Mutating a nanobody against a rhodanese domain-containing protein

The target is a rhodanese domain-containing protein from a Vulcanimicrobiota bacterium.

Target sequence: MPRTSITAEELRNAAPNSVTLIDVRAKPDKQQLRGARRYDPEKLMKAEELDLPLPHDGPLVLYCGHGNSSAKLAERFRDAGFLNALYLEGGYAAAEEAGLPLEELSQEQPIPGEPDAGIKRI

Starting nanobody, numbered sequentially rather than by an antibody scheme: QVQLVESGGGLVQPGGSLRLSCAASRSVSDFLLVGWYRQAPGKERESVASHFIGGSAFYADSVKGRFTISRDNAKNTVYLQMNSLKPEDTAVYYCTTLDRRTLEQSWGQGTQVTVSS

Here is the predicted structure of the unmutated complex.
Amino acid sequence: MPRTSITAEELRNAAPNSVTLIDVRAKPDKQQLRGARRYDPEKLMKAEELDLPLPHDGPLVLYCGHGNSSAKLAERFRDAGFLNALYLEGGYAAAEEAGLPLEELSQEQPIPGEPDAGIKRI
Amino acid sequence: QVQLVESGGGLVQPGGSLRLSCAASRSVSDFLLVGWYRQAPGKERESVASHFIGGSAFYADSVKGRFTISRDNAKNTVYLQMNSLKPEDTAVYYCTTLDRRTLEQSWGQGTQVTVSS
Repeated sequence: MPRTSITAEELRNAAPNSVTLIDVRAKPDKQQLRGARRYDPEKLMKAEELDLPLPHDGPLVLYCGHGNSSAKLAERFRDAGFLNALYLEGGYAAAEEAGLPLEELSQEQPIPGEPDAGIKRI
Repeated sequence: QVQLVESGGGLVQPGGSLRLSCAASRSVSDFLLVGWYRQAPGKERESVASHFIGGSAFYADSVKGRFTISRDNAKNTVYLQMNSLKPEDTAVYYCTTLDRRTLEQSWGQGTQVTVSS
């Protein structure tokens, strides 16, 4: 099977800030991976275009709670032009178990193209 | 640290073909993904193609069906076959790699592709 994922151990071994972490958990509790940007997974799946202010030239690593749904969203990101999108195997749970740095939840990011953003409705 | 050297760029007429090469200083099997990006004058760099370990390849909509990314493990080289070239494909093309263990990204110096009648 083609591999478009990384493990929590690989992420732990990565240089600081070498990836852009994307938290796509539907119901996060109190914490996230340090530095992660948060997006509503349902809005991401429903959006017709993913014109997001994320780097295209670096790896994006999407994570959900246990790794199941982030694979589908990573594929959607690649189809939208984020060709280096990956997902975290085992999700937040695996990263927490591996001891990756955590922080308080950041504010959920908007998805451009909503009517109040002055861009086409997705 | 990985060194990447692109070659194969040049001037070509619309409808023509070019094959870009990216010679890596390490085995291309060490990379979780390899990719090609391009930057046209006055525009931001954009992803063109990616190739993941295990064989999956992904392409920007603007190049699907015309460009093919591949790896040659024997030559430690990443290729971009570009067919049916259009003036809009004019750009500097950059090779990039992502180390599978450290997730460190490396970039080549770029090679110019010019598509002009």

All structures and binding effects here are computed predictions, not experimental findings.

Assuming the p.Arg101His variant were built, would it be expected to outbind the starting nanobody, our initial working design?

Prediction: Probably not; it would fall far short. Binder Arg101, in CDR3, only grazes target Glu10, yet with histidine there the nanobody has no reliable placement on the target. So faint a contact does not explain so large a loss.

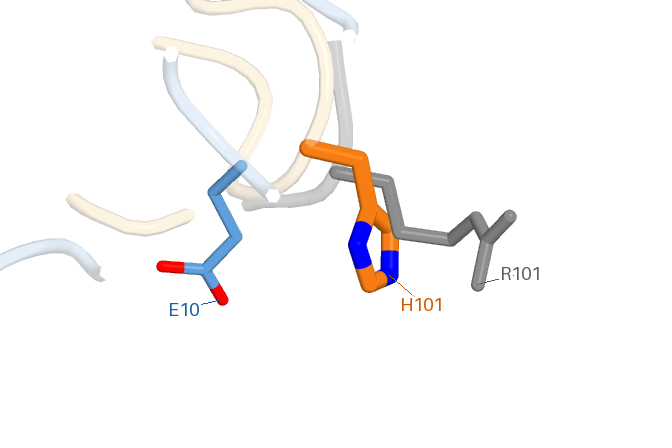
The p.Arg101His variant overlaid on the earlier pose near target Glu10, with the old side chain gray, the new one orange and target residues blue. In every panel, a dashed line is a polar contact in that particular model; the text follows the consensus of the predictions, so the two can differ.

If we introduced p.Phe52Arg, should we expect the binder to improve?

Prediction: No, expect a steep decline. Binder Phe52, in CDR2, rests against target Thr4, Arg78, Asn84 and Leu86, while the arginine variant finds no convincing pose. A flexible, positive side chain probably substitutes poorly for the ring, especially beside the target's own Arg78.

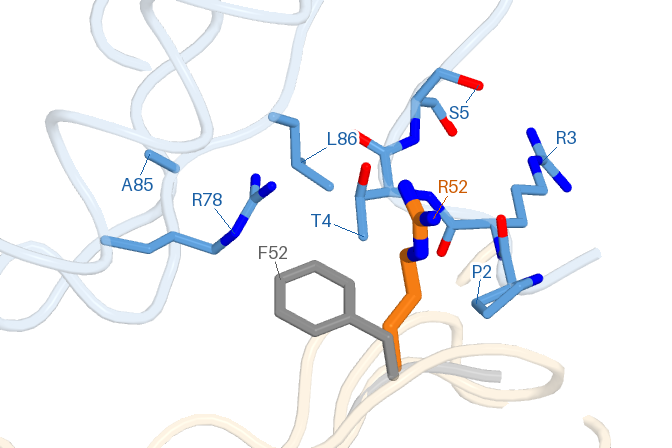
The p.Phe52Arg variant overlaid on the earlier pose, with target residues including Arg3, Thr4, Arg78 and Leu86.

Is the p.Phe52Val variant predicted to be a poorer binder than the working design?

Prediction: Yes, a much poorer one. Valine gives up the ring's contacts and leans on target Arg3 instead. Binder Leu32 also loses target Arg3 and Leu86, and binder Ile53 loses its backbone hydrogen bond with Arg3. Hydrophobicity alone seems insufficient; the ring's shape may help seat its neighbours too.

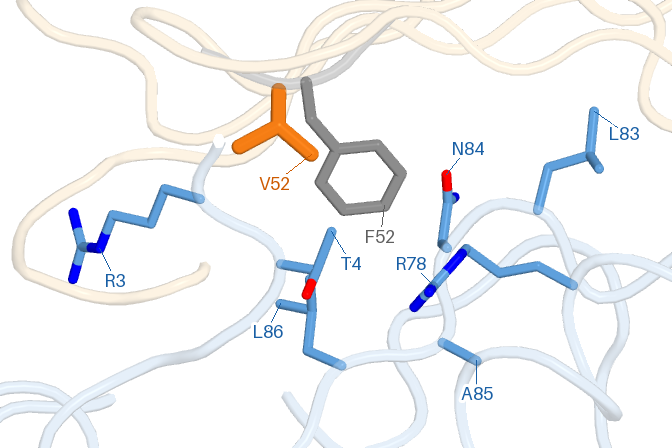
The p.Phe52Val site, with target residues including Arg3, Thr4, Arg78, Asn84 and Leu86.

Would you expect p.Ser50Gly/p.Phe52Tyr to bind less or more avidly than the working design?

Prediction: Far less avidly. Binder Ser50, in CDR2, lies against target Leu83 and hydrogen-bonds to its backbone, whereas glycine hardly reaches it. Binder Tyr52 bonds to that backbone instead and keeps target Thr4 and Arg78, but loses Asn84 and Leu86. Either mutation, or both, could be responsible.

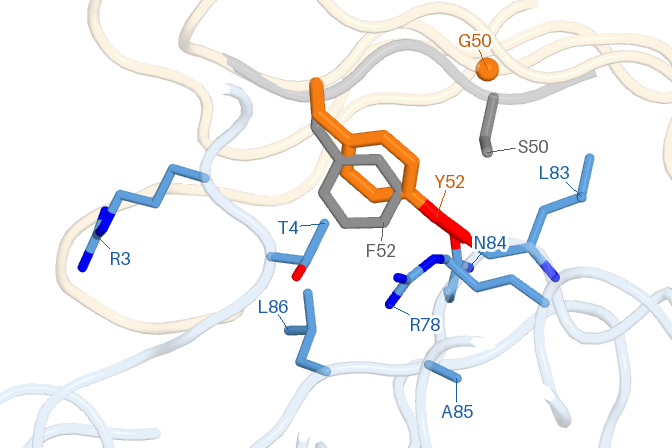
The p.Ser50Gly/p.Phe52Tyr sites, with target residues including Thr4, Arg78, Leu83, Asn84 and Leu86.

In which direction does p.Ser56Pro push predicted binding?

Prediction: Downward. Binder Ser56, in CDR2, only brushes target Pro2. Proline settles against target Thr4, but three binder contacts disappear: Leu32 with target Arg3, Phe52 with target Arg78, and the hydrogen bond from Ser47 to the backbone of target Gly81. Proline restricts the backbone and may shift the loop, so that one local gain costs more elsewhere.

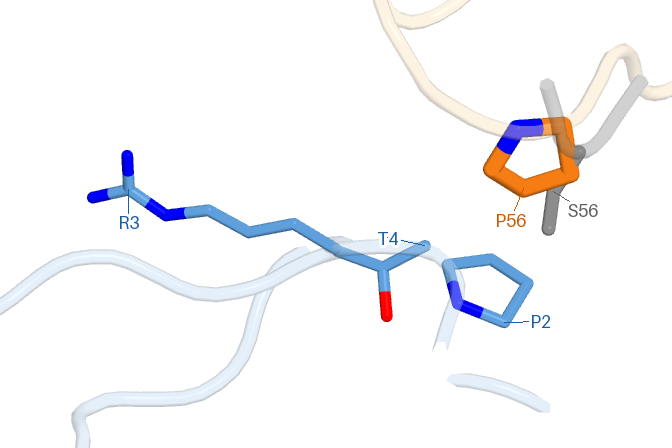
The p.Ser56Pro site beside target Pro2, Arg3 and Thr4.

Assuming the p.Arg100Gly/p.Thr102Met variant were built, would it be expected to beat the working design?

Prediction: Most likely, yes. In CDR3, binder Arg100 holds a positive charge near target Arg3; glycine removes it and just grazes target Glu10. Binder Thr102 skims target Ala14, Ala15 and Ser18, whereas the longer methionine fits against target Asn13. Reduced repulsion and added packing are both plausible, and this variant cannot separate them. Both mutations enter the working design.

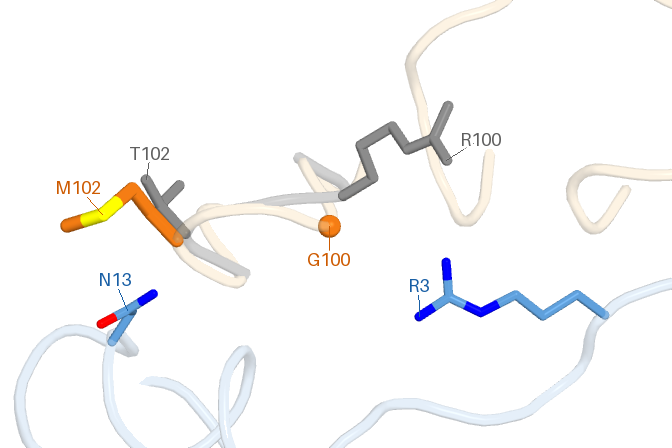
The p.Arg100Gly/p.Thr102Met sites with target Arg3 and Asn13.

If we introduced p.Leu98Ser into this new working design, should we expect improvement?

Prediction: No, expect a large decline. Binder Leu98, in CDR3, sits against target Pro59, and the serine variant cannot be placed reliably. A small polar side chain probably cannot replace leucine's nonpolar contact with the proline ring.

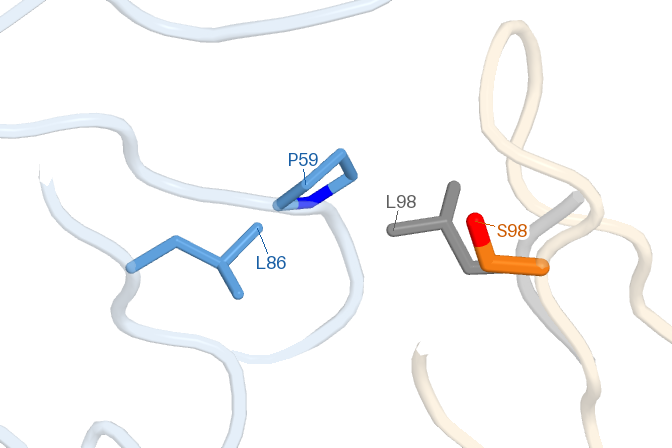
The p.Leu98Ser variant overlaid on the earlier pose, with target Pro59 and Leu86.

Is p.Gly55Ile/p.Leu98Tyr predicted to be a poorer binder than the working design?

Prediction: Yes, far poorer. Beforehand, binder Gly55 in CDR2 lightly touches target Pro2 and binder Leu98 meets target Pro59; afterwards no dependable pose emerges. Both mutations add bulk, but the loss cannot be assigned to either one.

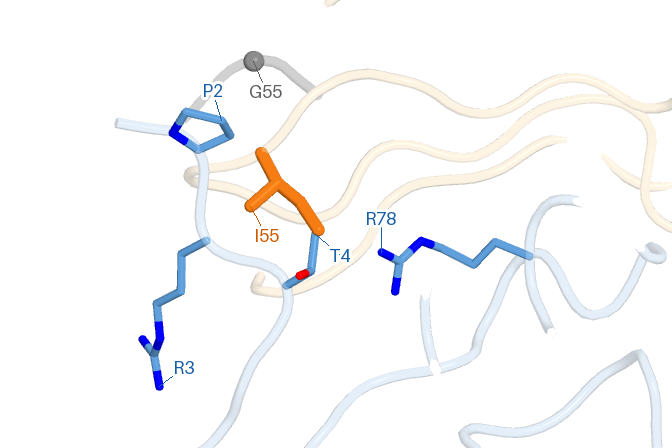
The p.Gly55Ile site overlaid on the earlier pose, with target Pro2, Arg3, Thr4 and Arg78.

Can you say whether p.Gly55Ser should bind less or more avidly than the working design?

Prediction: Much less avidly. Binder Gly55 has only its glancing contact with target Pro2, yet the serine variant has no trustworthy placement. The contacts leave this unexplained.

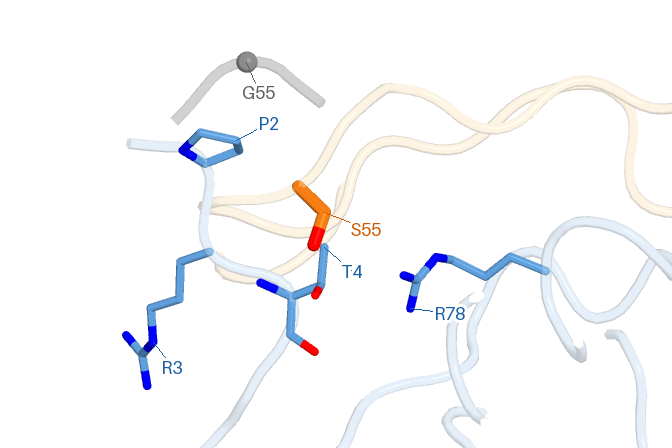
The p.Gly55Ser variant overlaid on the earlier pose, with target Pro2, Arg3, Thr4 and Arg78.

In which direction does p.Gly55Asp push predicted binding?

Prediction: Nowhere; it stays about level. The light touch on target Pro2 goes, and binder Asp55 makes no lasting contact. Since aspartate is tolerated, the serine result cannot simply mean that only glycine fits. The working design keeps Gly55.

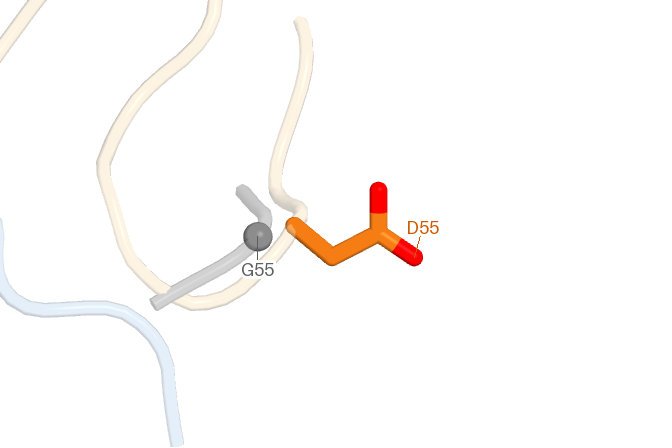
The p.Gly55Asp site, with no target residue near enough to draw.

Assuming the p.Phe58Asn variant were built, would it be expected to outbind the working design?

Prediction: Probably not; they would be about even. Binder Phe58, in CDR2, lies against target Arg78, and asparagine does the same. That contact apparently does not require a ring. The mutation is not carried forward.

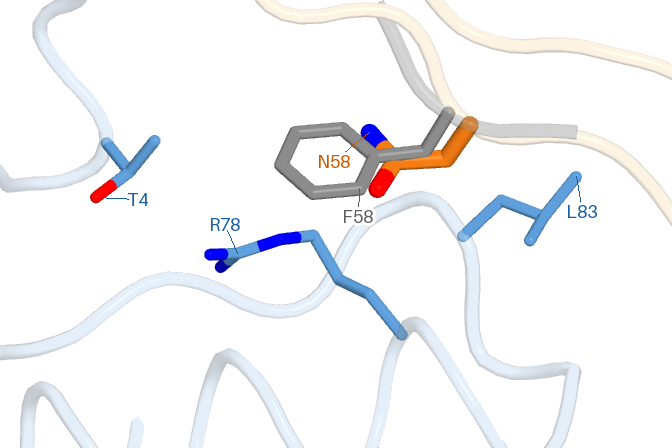
The p.Phe58Asn site with target Thr4, Arg78 and Leu83.

If we introduced p.Phe58Tyr, should we expect the binder to improve?

Prediction: Yes, improvement is expected. Where binder Phe58 only rests on target Arg78, tyrosine lies against both Glu75 and Arg78 and hydrogen-bonds to each. Its added hydroxyl can donate and accept hydrogen bonds, which likely suits these oppositely charged helix residues. Tyr58 joins Gly100 and Met102 in the working design.

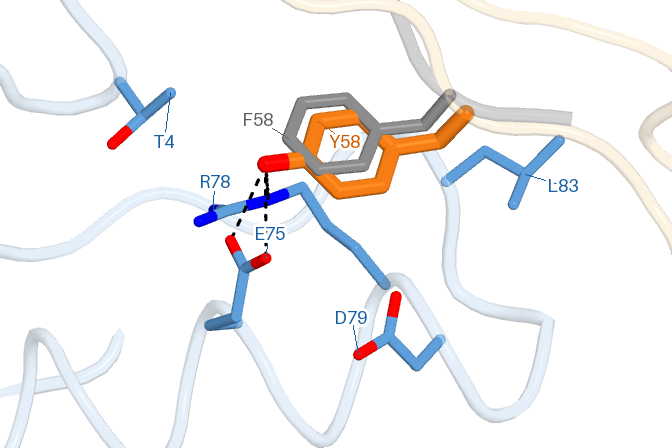
The p.Phe58Tyr site, with target residues including Glu75, Arg78 and Asp79.

With binder Tyr58 in place, is p.Ser56Pro predicted to be a poorer binder than the working design?

Prediction: Yes, a far poorer one. Binder Ser56 again only brushes target Pro2, but this time the proline variant yields no credible pose. Losses in both backgrounds suggest that CDR2 accommodates proline's constrained backbone badly here.

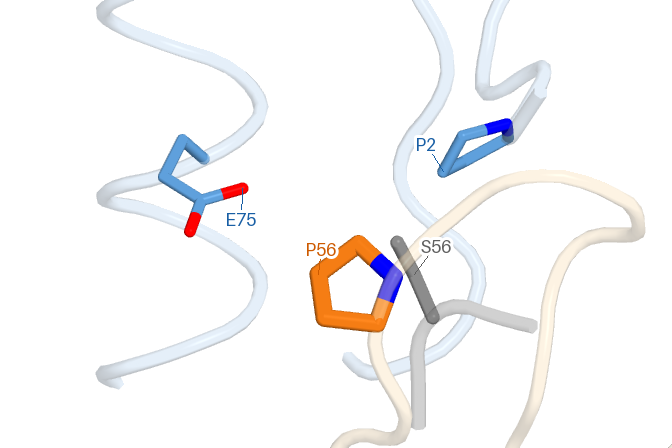
The p.Ser56Pro variant overlaid on the earlier pose, with target Pro2 and Glu75.

Would you expect p.Tyr58Asp to bind less or more avidly than the working design?

Prediction: Far less avidly. The mutation removes the binder ring and hydroxyl that engage target Glu75 and Arg78, and no reliable pose remains. Similarly sized asparagine matches phenylalanine here, so shortness is probably not the whole cause; a negative charge near target Glu75 and Asp79 may add repulsion.

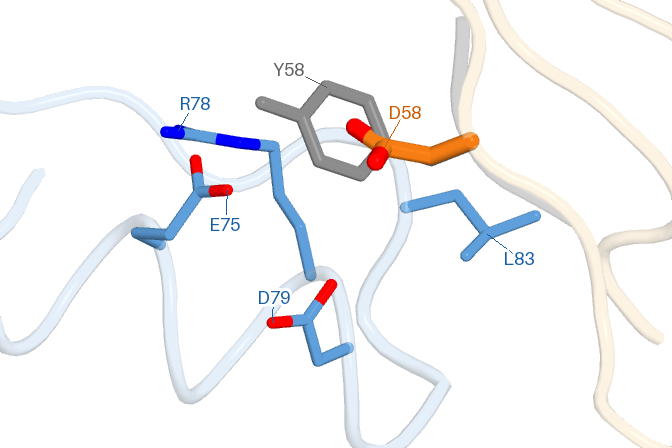
The p.Tyr58Asp variant overlaid on the earlier pose, with target Glu75, Arg78, Asp79 and Leu83.

In which direction does p.Tyr58Trp push predicted binding?

Prediction: Sharply downward. The variant cannot be placed with confidence. Tryptophan is aromatic, but it is larger than binder Tyr58 and lacks the hydroxyl, so it probably cannot reproduce the fit and hydrogen bonds with target Glu75 and Arg78.

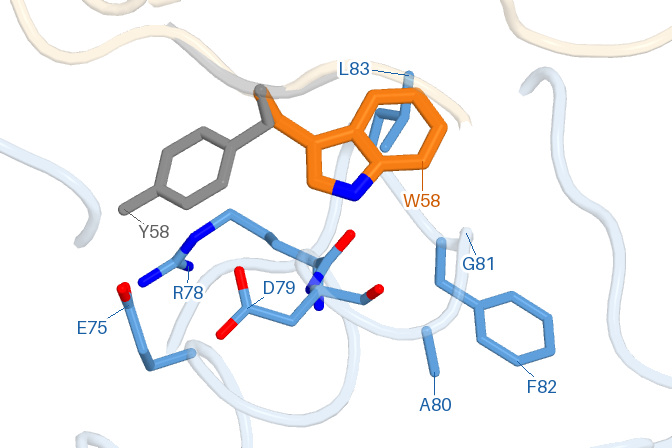
The p.Tyr58Trp variant overlaid on the earlier pose, with target residues including Glu75, Arg78, Asp79 and Leu83.

Assuming p.Ser50Leu/p.Ser56Gly were built, would it be expected to beat the working design?

Prediction: Probably not; it would fall far short. Binder Ser50 bonds to the backbone of target Leu83 and binder Ser56 grazes target Pro2, while the variant has no convincing pose. Leucine may crowd a site suited to a small hydroxyl, and glycine may loosen the loop, but neither is tested alone.

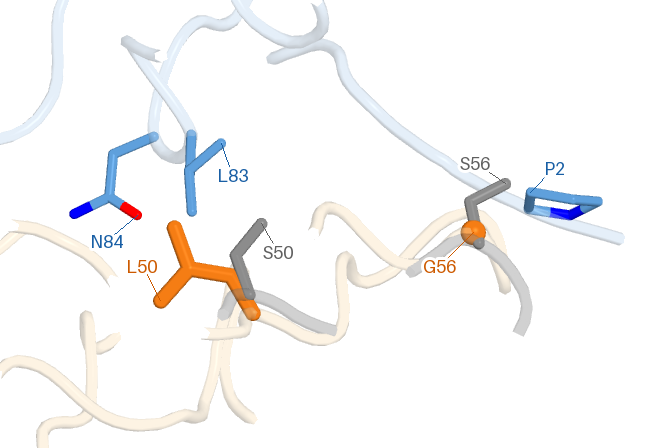
The p.Ser50Leu/p.Ser56Gly variant overlaid on the earlier pose, with target Pro2, Leu83 and Asn84.

If we introduced p.Phe52Tyr/p.Met102Thr, should we expect the binder to improve?

Prediction: No, expect a large decline. Binder residue 52 leaves target Thr4, Arg78, Asn84 and Leu86 for Asp57, Gly58 and Pro59. Binder residue 102 leaves target Asn13 and just reaches Arg3. Hydrogen bonds from binder Tyr37 to target Asn84 and from binder Ser47 to target Gly81 vanish. This suggests that the whole nanobody sits differently, though neither mutation can be singled out.

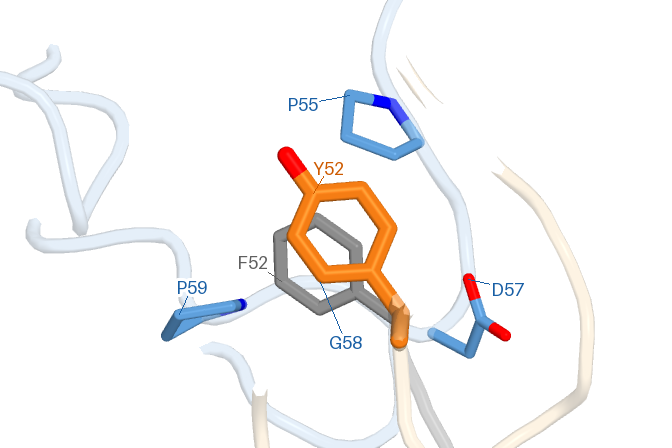
The p.Phe52Tyr site, with the old binder overlaid on the new pose near target Pro55, Asp57, Gly58 and Pro59.

The best design overall is p.Phe58Tyr/p.Arg100Gly/p.Thr102Met. It is predicted to bind far better than the starting nanobody, and its interface is modelled with confidence.

Final sequence: QVQLVESGGGLVQPGGSLRLSCAASRSVSDFLLVGWYRQAPGKERESVASHFIGGSAYYADSVKGRFTISRDNAKNTVYLQMNSLKPEDTAVYYCTTLDGRMLEQSWGQGTQVTVSS

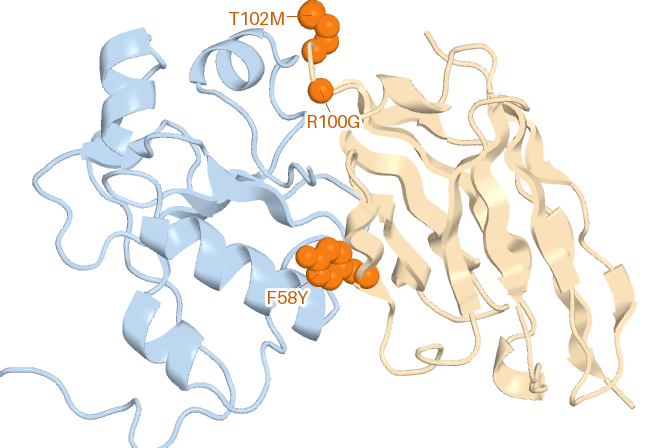
The whole final complex, with the target pale blue, the binder pale orange and the side chains of p.Phe58Tyr/p.Arg100Gly/p.Thr102Met as orange spheres.

Against this target, the predictions favor a closely fitted CDR2: Ser50 bonding to the backbone of target Leu83, Phe52 lying among target Thr4, Arg78, Asn84 and Leu86, and Tyr58 offering a ring and hydroxyl to target Glu75 and Arg78. In CDR3 they favor nonpolar Leu98 against target Pro59, and Gly100 with Met102, a pair that removes positive charge near target Arg3 and reaches target Asn13.

Several unmutated binder positions also carry the modelled interface, though alternatives are untested. Leu32, Leu33 and Ile53 supply packing, and Leu103 covers the hydrophobic target residues Ile6, Leu11, Ala14 and Val19. Binder Tyr37, Gln105 and Trp107 gather around target Asp57, which forms a salt bridge with binder Arg45, while binder Ser47 bonds to the backbone of target Gly81.

Within the binder, the predictions argue against arginine or valine at 52, proline at 56, aspartate or tryptophan at 58 and serine at 98. Tyrosine at 52 or 98 and replacements of Ser50 fare badly too, but are seen only alongside other mutations. The predictions also favor avoiding histidine at 101 and serine at 55, even though the original residues there hardly meet the target.